# Editing a minibinder against a ferric uptake regulator

The target is a ferric uptake regulator family protein from Bacteroidota, possibly a single domain of it: MDTDLIEDRLQEKKIRPTAMRLLVYNILKEAKGAISLTDIETMFLTNSSLEIPVDRTTIYRTVKTFEKKGVAHAIEQGNGVMAYALCQSNCQENQHKDQHLHFYCERCKKTSCLRDQQIPNVSLPTGYQIHDLNFTAKGICDQCV

The starting design is a 94-residue minibinder: QDLIEFFRDFMDRLFEKARNAPEEEREALRDEFEENYDEVYFLLIRYFERKRERLERARSRERRRRLRERMRRERERAREFFREQNRYIREIFQ

Predicted structure:
Amino acid sequence: MDTDLIEDRLQEKKIRPTAMRLLVYNILKEAKGAISLTDIETMFLTNSSLEIPVDRTTIYRTVKTFEKKGVAHAIEQGNGVMAYALCQSNCQENQHKDQHLHFYCERCKKTSCLRDQQIPNVSLPTGYQIHDLNFTAKGICDQCV
Amino acid sequence: QDLIEFFRDFMDRLFEKARNAPEEEREALRDEFEENYDEVYFLLIRYFERKRERLERARSRERRRRLRERMRRERERAREFFREQNRYIREIFQ
């Protein structure tokens, strides 16, 4: 783990670094795709460098701080379970973040971030304000077909 | 890199920040150091509790021996780490 790089990233987004915030950030950084709170909890227990039981409430509060400050974004996976991934673009607090397609695989249960896929512009009636926009597809991924 | 080294790297940086800060900032940074000391302490307590549980569940004599030896080494490294952090606390309060 490279703590000074993580510390710098958190400070850029006005988040005071703490040991817990660094650990959660690193788990999200090492994830391949978006992961749920249960996945994060499991990774705390099963990662050979960690092996720490951390309660879900602590994990939730940390992730929501990251979401609020534009460090991570939430993805509704279409199975009713929220997943989280680090933002790669200049996300701003409480604003429309990474707009890309998320793909939930029904077979392997993983959510992929498909950043190269163009998503359509959405036109709304006059007076509507978009605060968040999520594009999620569900099916069978290329590793499971 | 393991968990104890992760925490050492972080706490060492936090200590240096507090030691080198202007006087008007040092009290807040000392509080930040102590908060993180407590958090790290709790995280390591949970880490060793998990290791003890795995040791109690291990049925293989060889696996138990490996876990016990690794845990002994890790406990000693943790004790040394906290001795260092306690020296930092004393220095910050002066």

The site has three parts. Near the target's N-terminus, acidic Asp4 and Glu7 meet binder Arg13. In the middle, target Ala19, Met20, Leu22 and Leu23 form a nonpolar patch under binder Phe6, Phe7 and Phe10 of helix 1 and Leu43 of helix 2, with target Arg16 at its edge. Farther along, a target loop carrying Leu50, Glu51, Ile52 and Pro53 faces the later turns of helix 2.

All the structures and outcomes here come from computation, and none is measured in an experiment.

## Candidate 1: R13Y and E32Y

Does the R13Y, E32Y variant bind better or worse than the starting design, our first running best?

Result: Far worse; predicted binding drops sharply. Binder Arg13 ordinarily forms a salt bridge with target Glu7, and binder Glu32 rests against target Arg16. With two bulky, neutral tyrosines there, no reliable binding arrangement emerges. The lost charge pair may matter, but the edits cannot be judged separately.

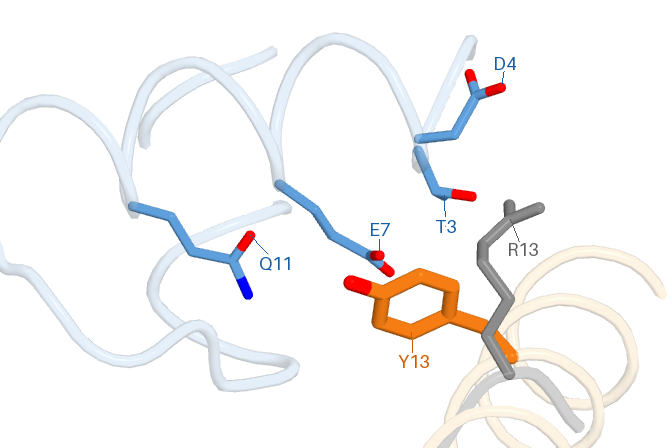
R13Y laid onto the earlier pose near target Thr3, Asp4, Glu7 and Gln11, with the old side chain gray, the new one orange and target residues blue. Throughout, dashed lines are the polar contacts of just the one model drawn; the description keeps to bonds found in a majority of the models.

## Candidate 2: E32R and L43F

Does the binder hold on more or less avidly with E32R and L43F?

Result: Much less avidly, the prediction says, and its placement becomes uncertain. Binder Arg32 would bring a positive charge toward target Arg16, while Phe43 would put a rigid ring where leucine meets target Met20. Repulsion, crowding or both could be responsible.

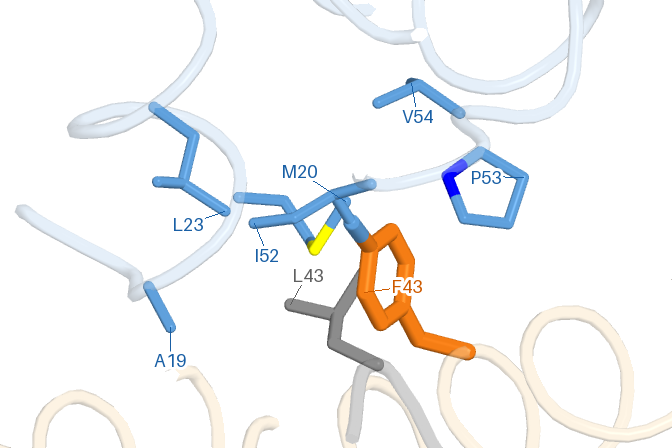
L43F with target Ala19, Met20, Leu23, Ile52, Pro53 and Val54.

## Candidate 3: E32H

Suppose a colleague thinks E32H binds more poorly than the running best. Do you agree?

Result: No, it is predicted to bind more strongly, and it becomes the running best. Binder His32 still leans on target Arg16, as the glutamate does, and adds hydrogen bonds to Arg16 and the backbone of target Pro17. Histidine's compact ring can both donate and accept hydrogen bonds, which probably suits this polar edge.

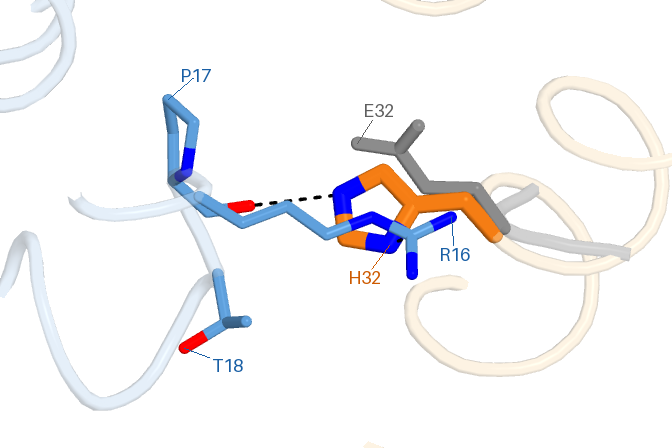
E32H with target Arg16, Pro17 and Thr18.

## Candidate 4: R13S

With His32 in place, what effect should we expect from R13S?

Result: It is expected to diminish binding greatly. In the running best, binder Arg13 hydrogen-bonds to target Thr3, lies against Asp4 and pairs with Glu7. With short, uncharged serine, the complex cannot be placed dependably, suggesting that this design relies on the arginine's reach and charge.

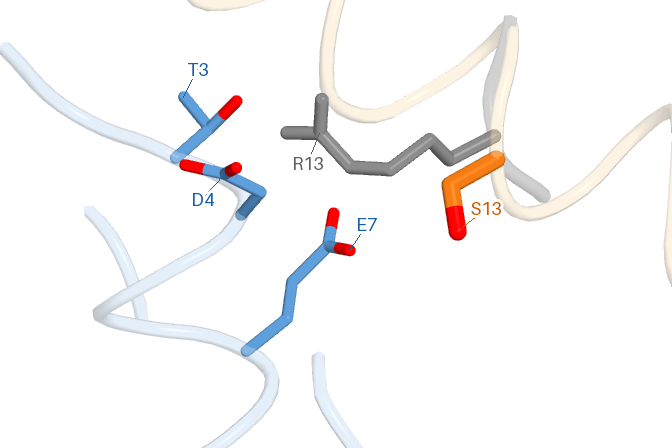
R13S laid onto the earlier pose, beside target Thr3, Asp4 and Glu7.

## Candidate 5: E39R and V40F

If you order the E39R, V40F variant, should you expect better or worse binding?

Result: Much worse; modelled binding falls, with no convincing docking. Binder Glu39 hydrogen-bonds to the backbone of target Ala19 and Met20, and arginine, a donor, is a poor substitute for that acceptor. Binder Val40 only grazes Ala19, yet phenylalanine may need more room than is available. Either edit could explain the loss.

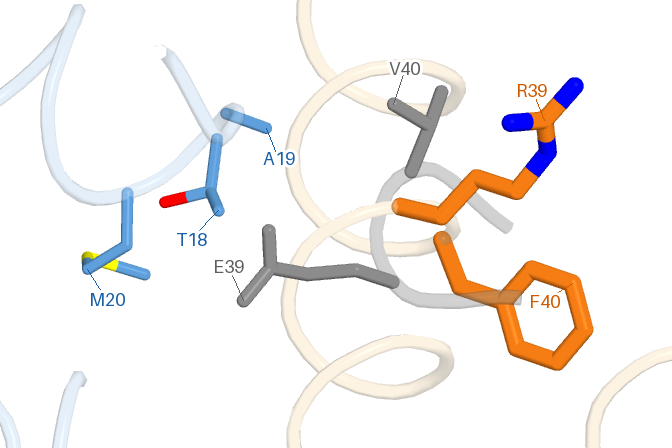
E39R and V40F with target Thr18, Ala19 and Met20.

## Candidate 6: N36Y and K51R

Do N36Y and K51R make binding more or less avid?

Result: Less avid, as computed. In the running best, binder Asn36 touches target Thr18 and hydrogen-bonds to the Ala19 backbone, while binder Lys51 pairs with target Glu51. The variant docks differently, and neither new residue keeps a lasting contact. Tyrosine is the more drastic substitution, though its effect is not isolated.

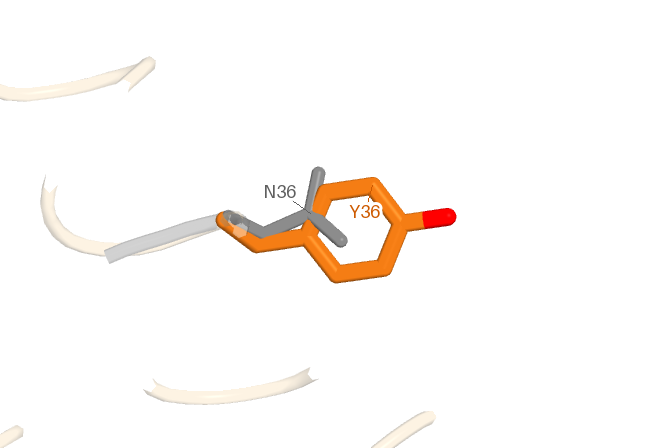
N36Y with the old binder laid onto the new pose, and no target residue near enough to draw.

## Candidate 7: F10N

Is it true that F10N binds more poorly than the running best?

Result: Yes, predicted binding is weaker. Binder Phe10 nestles among target Glu7, Pro17, Thr18, Ala19 and Leu22. With asparagine, the binder sits differently and this position loses its hold. A small polar amide probably cannot replace the ring's broad nonpolar surface.

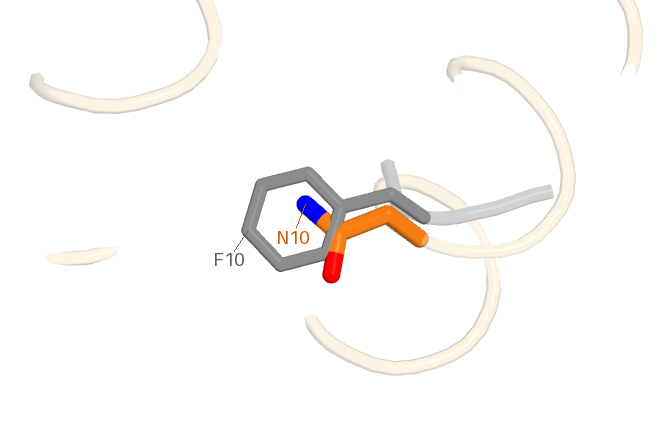
F10N with the old binder laid onto the new pose, and no target residue within drawing range.

## Candidate 8: L43W

What is the likely effect of L43W?

Result: It is expected to weaken binding severely. Binder Leu43 fits against target Met20 and Ile52, where the nonpolar patch meets the loop. Tryptophan leaves no trustworthy arrangement of the two chains. It is hydrophobic too, so size or shape is the likelier problem.

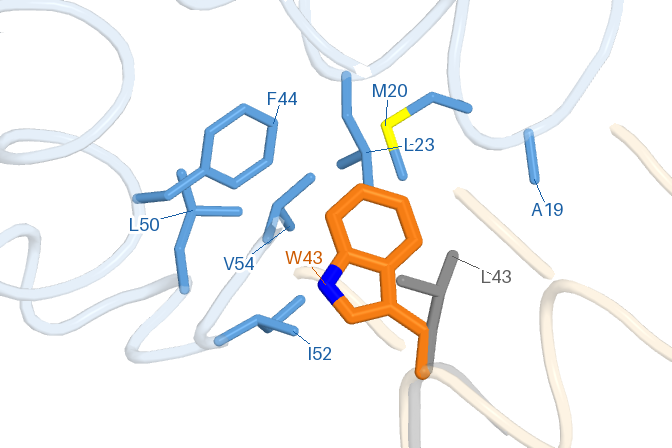
L43W laid onto the earlier pose, among target Ala19, Met20, Leu23, Phe44, Leu50, Ile52 and Val54.

## Candidate 9: R13T and H32W

Would the R13T, H32W variant bind better or worse than the running best?

Result: Worse; computed binding drops. Binder Thr13 hydrogen-bonds to target Asp4 and touches Glu7, but lacks arginine's salt bridge and its bond to Thr3. Binder Trp32 lies against target Arg16 and Pro17, keeping the Pro17 backbone bond but losing the bond to Arg16. Both positions give something up, so neither takes sole blame.

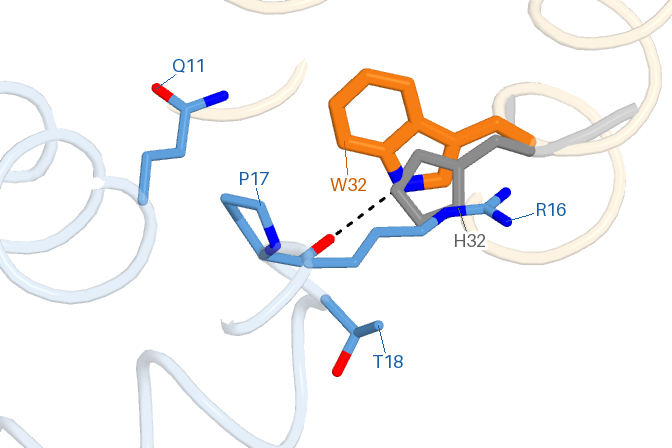
H32W with target Gln11, Arg16, Pro17 and Thr18.

## Candidate 10: H32F

Does H32F bind less or more avidly?

Result: Far less avidly in the prediction, with no well-defined docking. Phenylalanine cannot make binder His32's hydrogen bonds to target Arg16 and Pro17. The starting glutamate docks without them, however, so a wholly nonpolar ring may itself be unwelcome at this edge.

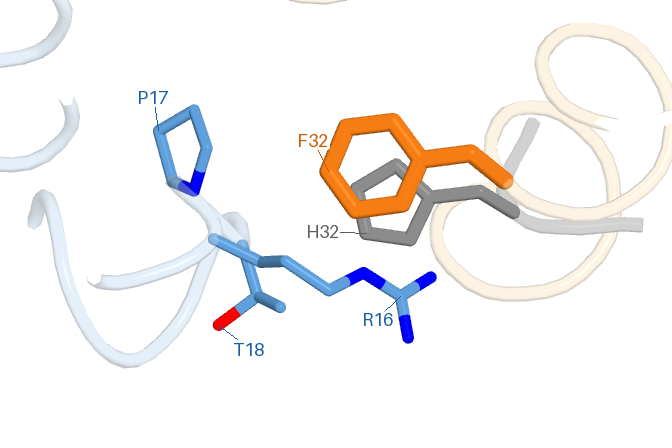
H32F with target Arg16, Pro17 and Thr18.

## Candidate 11: R50F

Someone suggests that R50F binds more poorly. Is that so?

Result: No, it is predicted to bind far more strongly, and R50F joins E32H in the running best. Binder Arg50 lies against target Glu51 without forming a salt bridge. Phe50 keeps that contact and also reaches target Leu45 and Pro53. Covering these nonpolar side chains with a flat ring plausibly explains the gain.

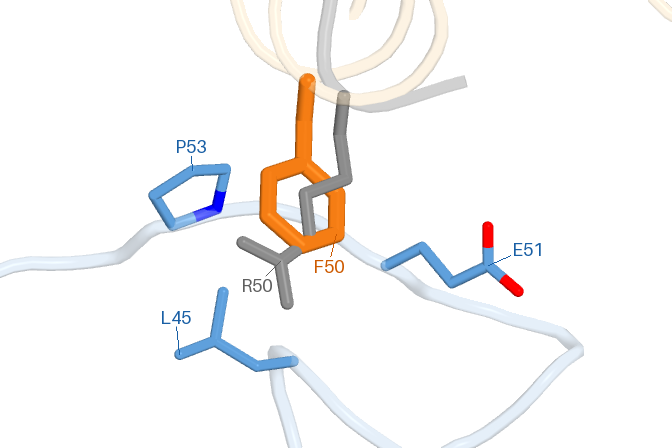
R50F with target Leu45, Glu51 and Pro53.

## Candidate 12: Y47K and K51A

What should Y47K and K51A do together?

Result: They are expected to enhance binding, and both are carried forward. Binder Tyr47 rests on target Leu50, Glu51 and Ile52. Lys47 retains the Ile52 contact, hydrogen-bonds to the Leu50 backbone and forms a salt bridge with Glu51. Binder position 51 loses its bridge to that glutamate, while Arg70 on binder helix 3 gains one. The positive charges may now be better placed, but the credit belongs to the pair.

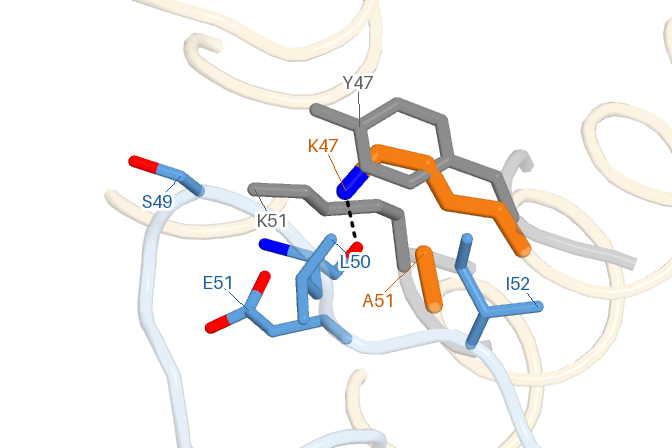
Y47K and K51A with target Ser49, Leu50, Glu51 and Ile52.

## Candidate 13: Q1M and D12Q

Is binding better or worse with Q1M and D12Q?

Result: Neither; predicted binding is about the same, and the running best stands. Binder Gln1 touches target Met1 and hydrogen-bonds to its backbone. The new methionine instead lies against target Ser49 and Leu50, bonding to Ser49 through its own backbone. Binder position 12 makes no persistent contact either way.

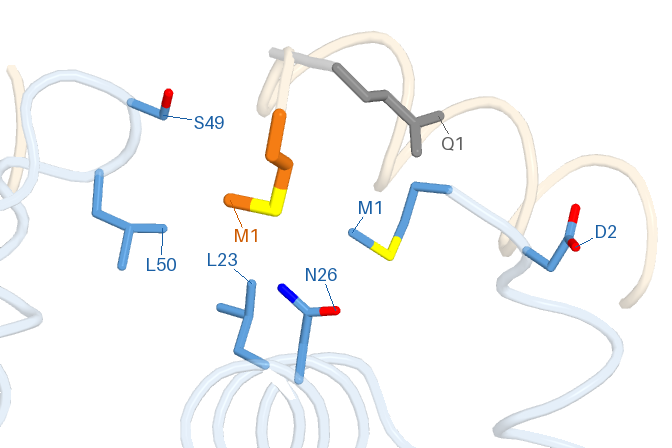
Q1M with target Met1, Asp2, Leu23, Asn26, Ser49 and Leu50.

## Candidate 14: R13S

A colleague expects R13S to bind more poorly than the present running best. Would you?

Result: No, modelled binding is comparable, and the edit is not kept. Binder Ser13 replaces arginine's contacts with target Thr3, Asp4 and Glu7 by a hydrogen bond to Glu7, and binder Lys17 picks up a salt bridge to that glutamate. The same edit is very costly in candidate 4. Lys17 may be compensating, and the remodelled contacts with the target loop may make Arg13 less necessary.

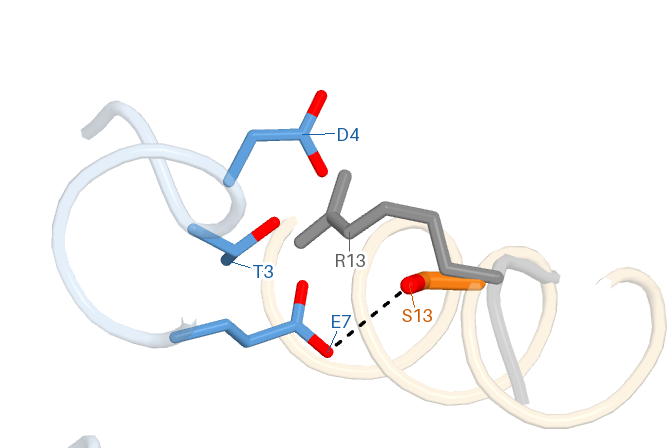
R13S with target Thr3, Asp4 and Glu7.

## Candidate 15: Q1M and D9S

What effect do you anticipate from Q1M with D9S?

Result: Essentially none is expected, and neither edit is adopted. The binder's first residue again trades target Met1 for Ser49 and Leu50. On helix 1, Ser9 keeps the aspartate's contact with target Thr3 and adds a hydrogen bond to it. The extra bond brings no evident benefit, perhaps because water serves equally well.

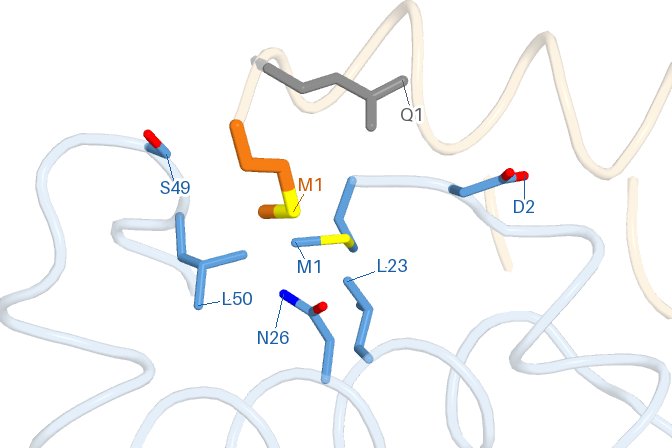
Q1M beside target Met1, Asp2, Leu23, Asn26, Ser49 and Leu50.

## Candidate 16: Q1M

Does Q1M alone bind better or worse than the running best?

Result: Neither; computed binding hardly changes, so Gln1 stays. The methionine touches target Met1, Ser49 and Leu50, and a backbone hydrogen bond to Ser49 replaces the bond to target Met1. Binder Lys17 also pairs with target Glu7. The contacts do not explain why these additions leave the outcome level.

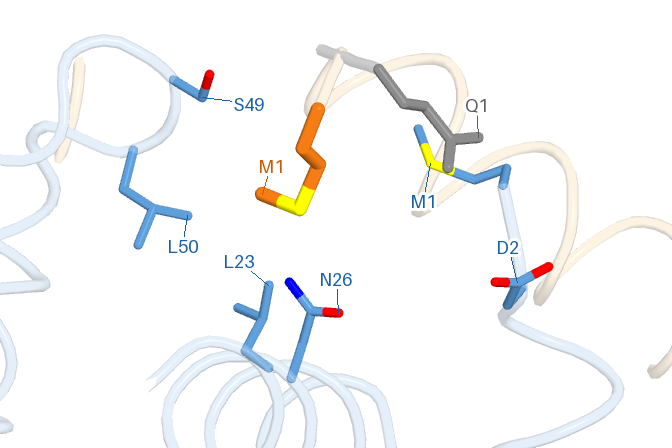
Q1M near target Met1, Asp2, Leu23, Asn26, Ser49 and Leu50.

## Candidate 17: R54K

Does R54K bind more or less avidly?

Result: About equally avidly, by prediction, so Arg54 stays. At this position on binder helix 2, both arginine and lysine form a salt bridge with target Glu51, suggesting that either positive group will serve.

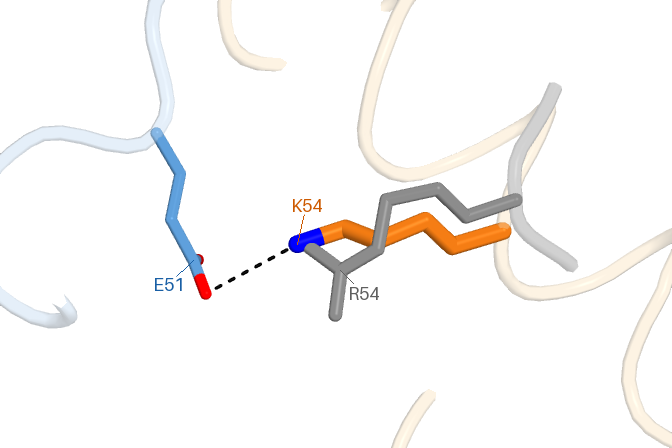
R54K with target Glu51.

## The design with E32H, Y47K, R50F and K51A

The overall best is candidate 12, which has a confidently modelled interface and is predicted to bind far better than the start.

Its sequence is: QDLIEFFRDFMDRLFEKARNAPEEEREALRDHFEENYDEVYFLLIRKFEFARERLERARSRERRRRLRERMRRERERAREFFREQNRYIREIFQ

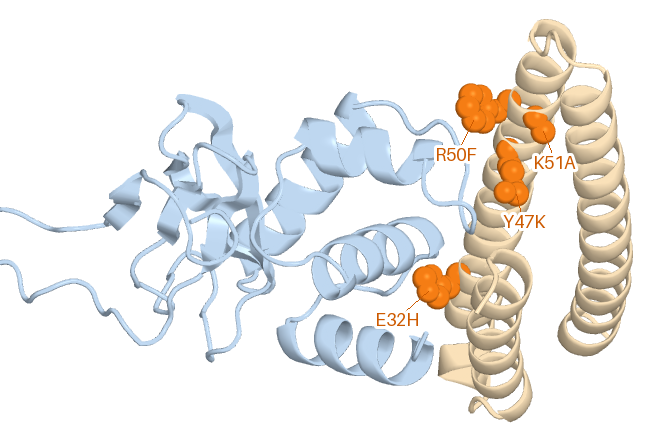
The whole final complex, with the target pale blue, the binder pale orange, and the E32H, Y47K, R50F and K51A side chains as orange spheres.

## What does this target want from a binder?

In the middle of the site, the predictions favor closely fitted nonpolar side chains: phenylalanine at binder position 10 and leucine at 43, alongside the untested Phe6 and Phe7. Next to them, they favor polar groups that bond to the target backbone at Pro17, Ala19 and Met20. Binder His32 has direct support, whereas Asn36 and Glu39 are changed only in paired edits.

At the target loop, the predictions favor an aromatic ring at binder position 50, over target Leu45 and Pro53, and positive charges around target Glu51, supplied by binder Lys47 (introduced with Ala51), Arg70 and either arginine or lysine at 54. Binder Arg13 suits target Glu7, although serine is tolerated once the loop contacts are remodelled. The edits tried at binder positions 1, 9 and 12 make little difference.

The predictions argue against a small polar residue at binder position 10, phenylalanine at 32 and a bulky ring at 43. Less certainly, because the edits come in pairs, they discourage arginine at 32 or 39 and large aromatic side chains at 13, 36 or 40.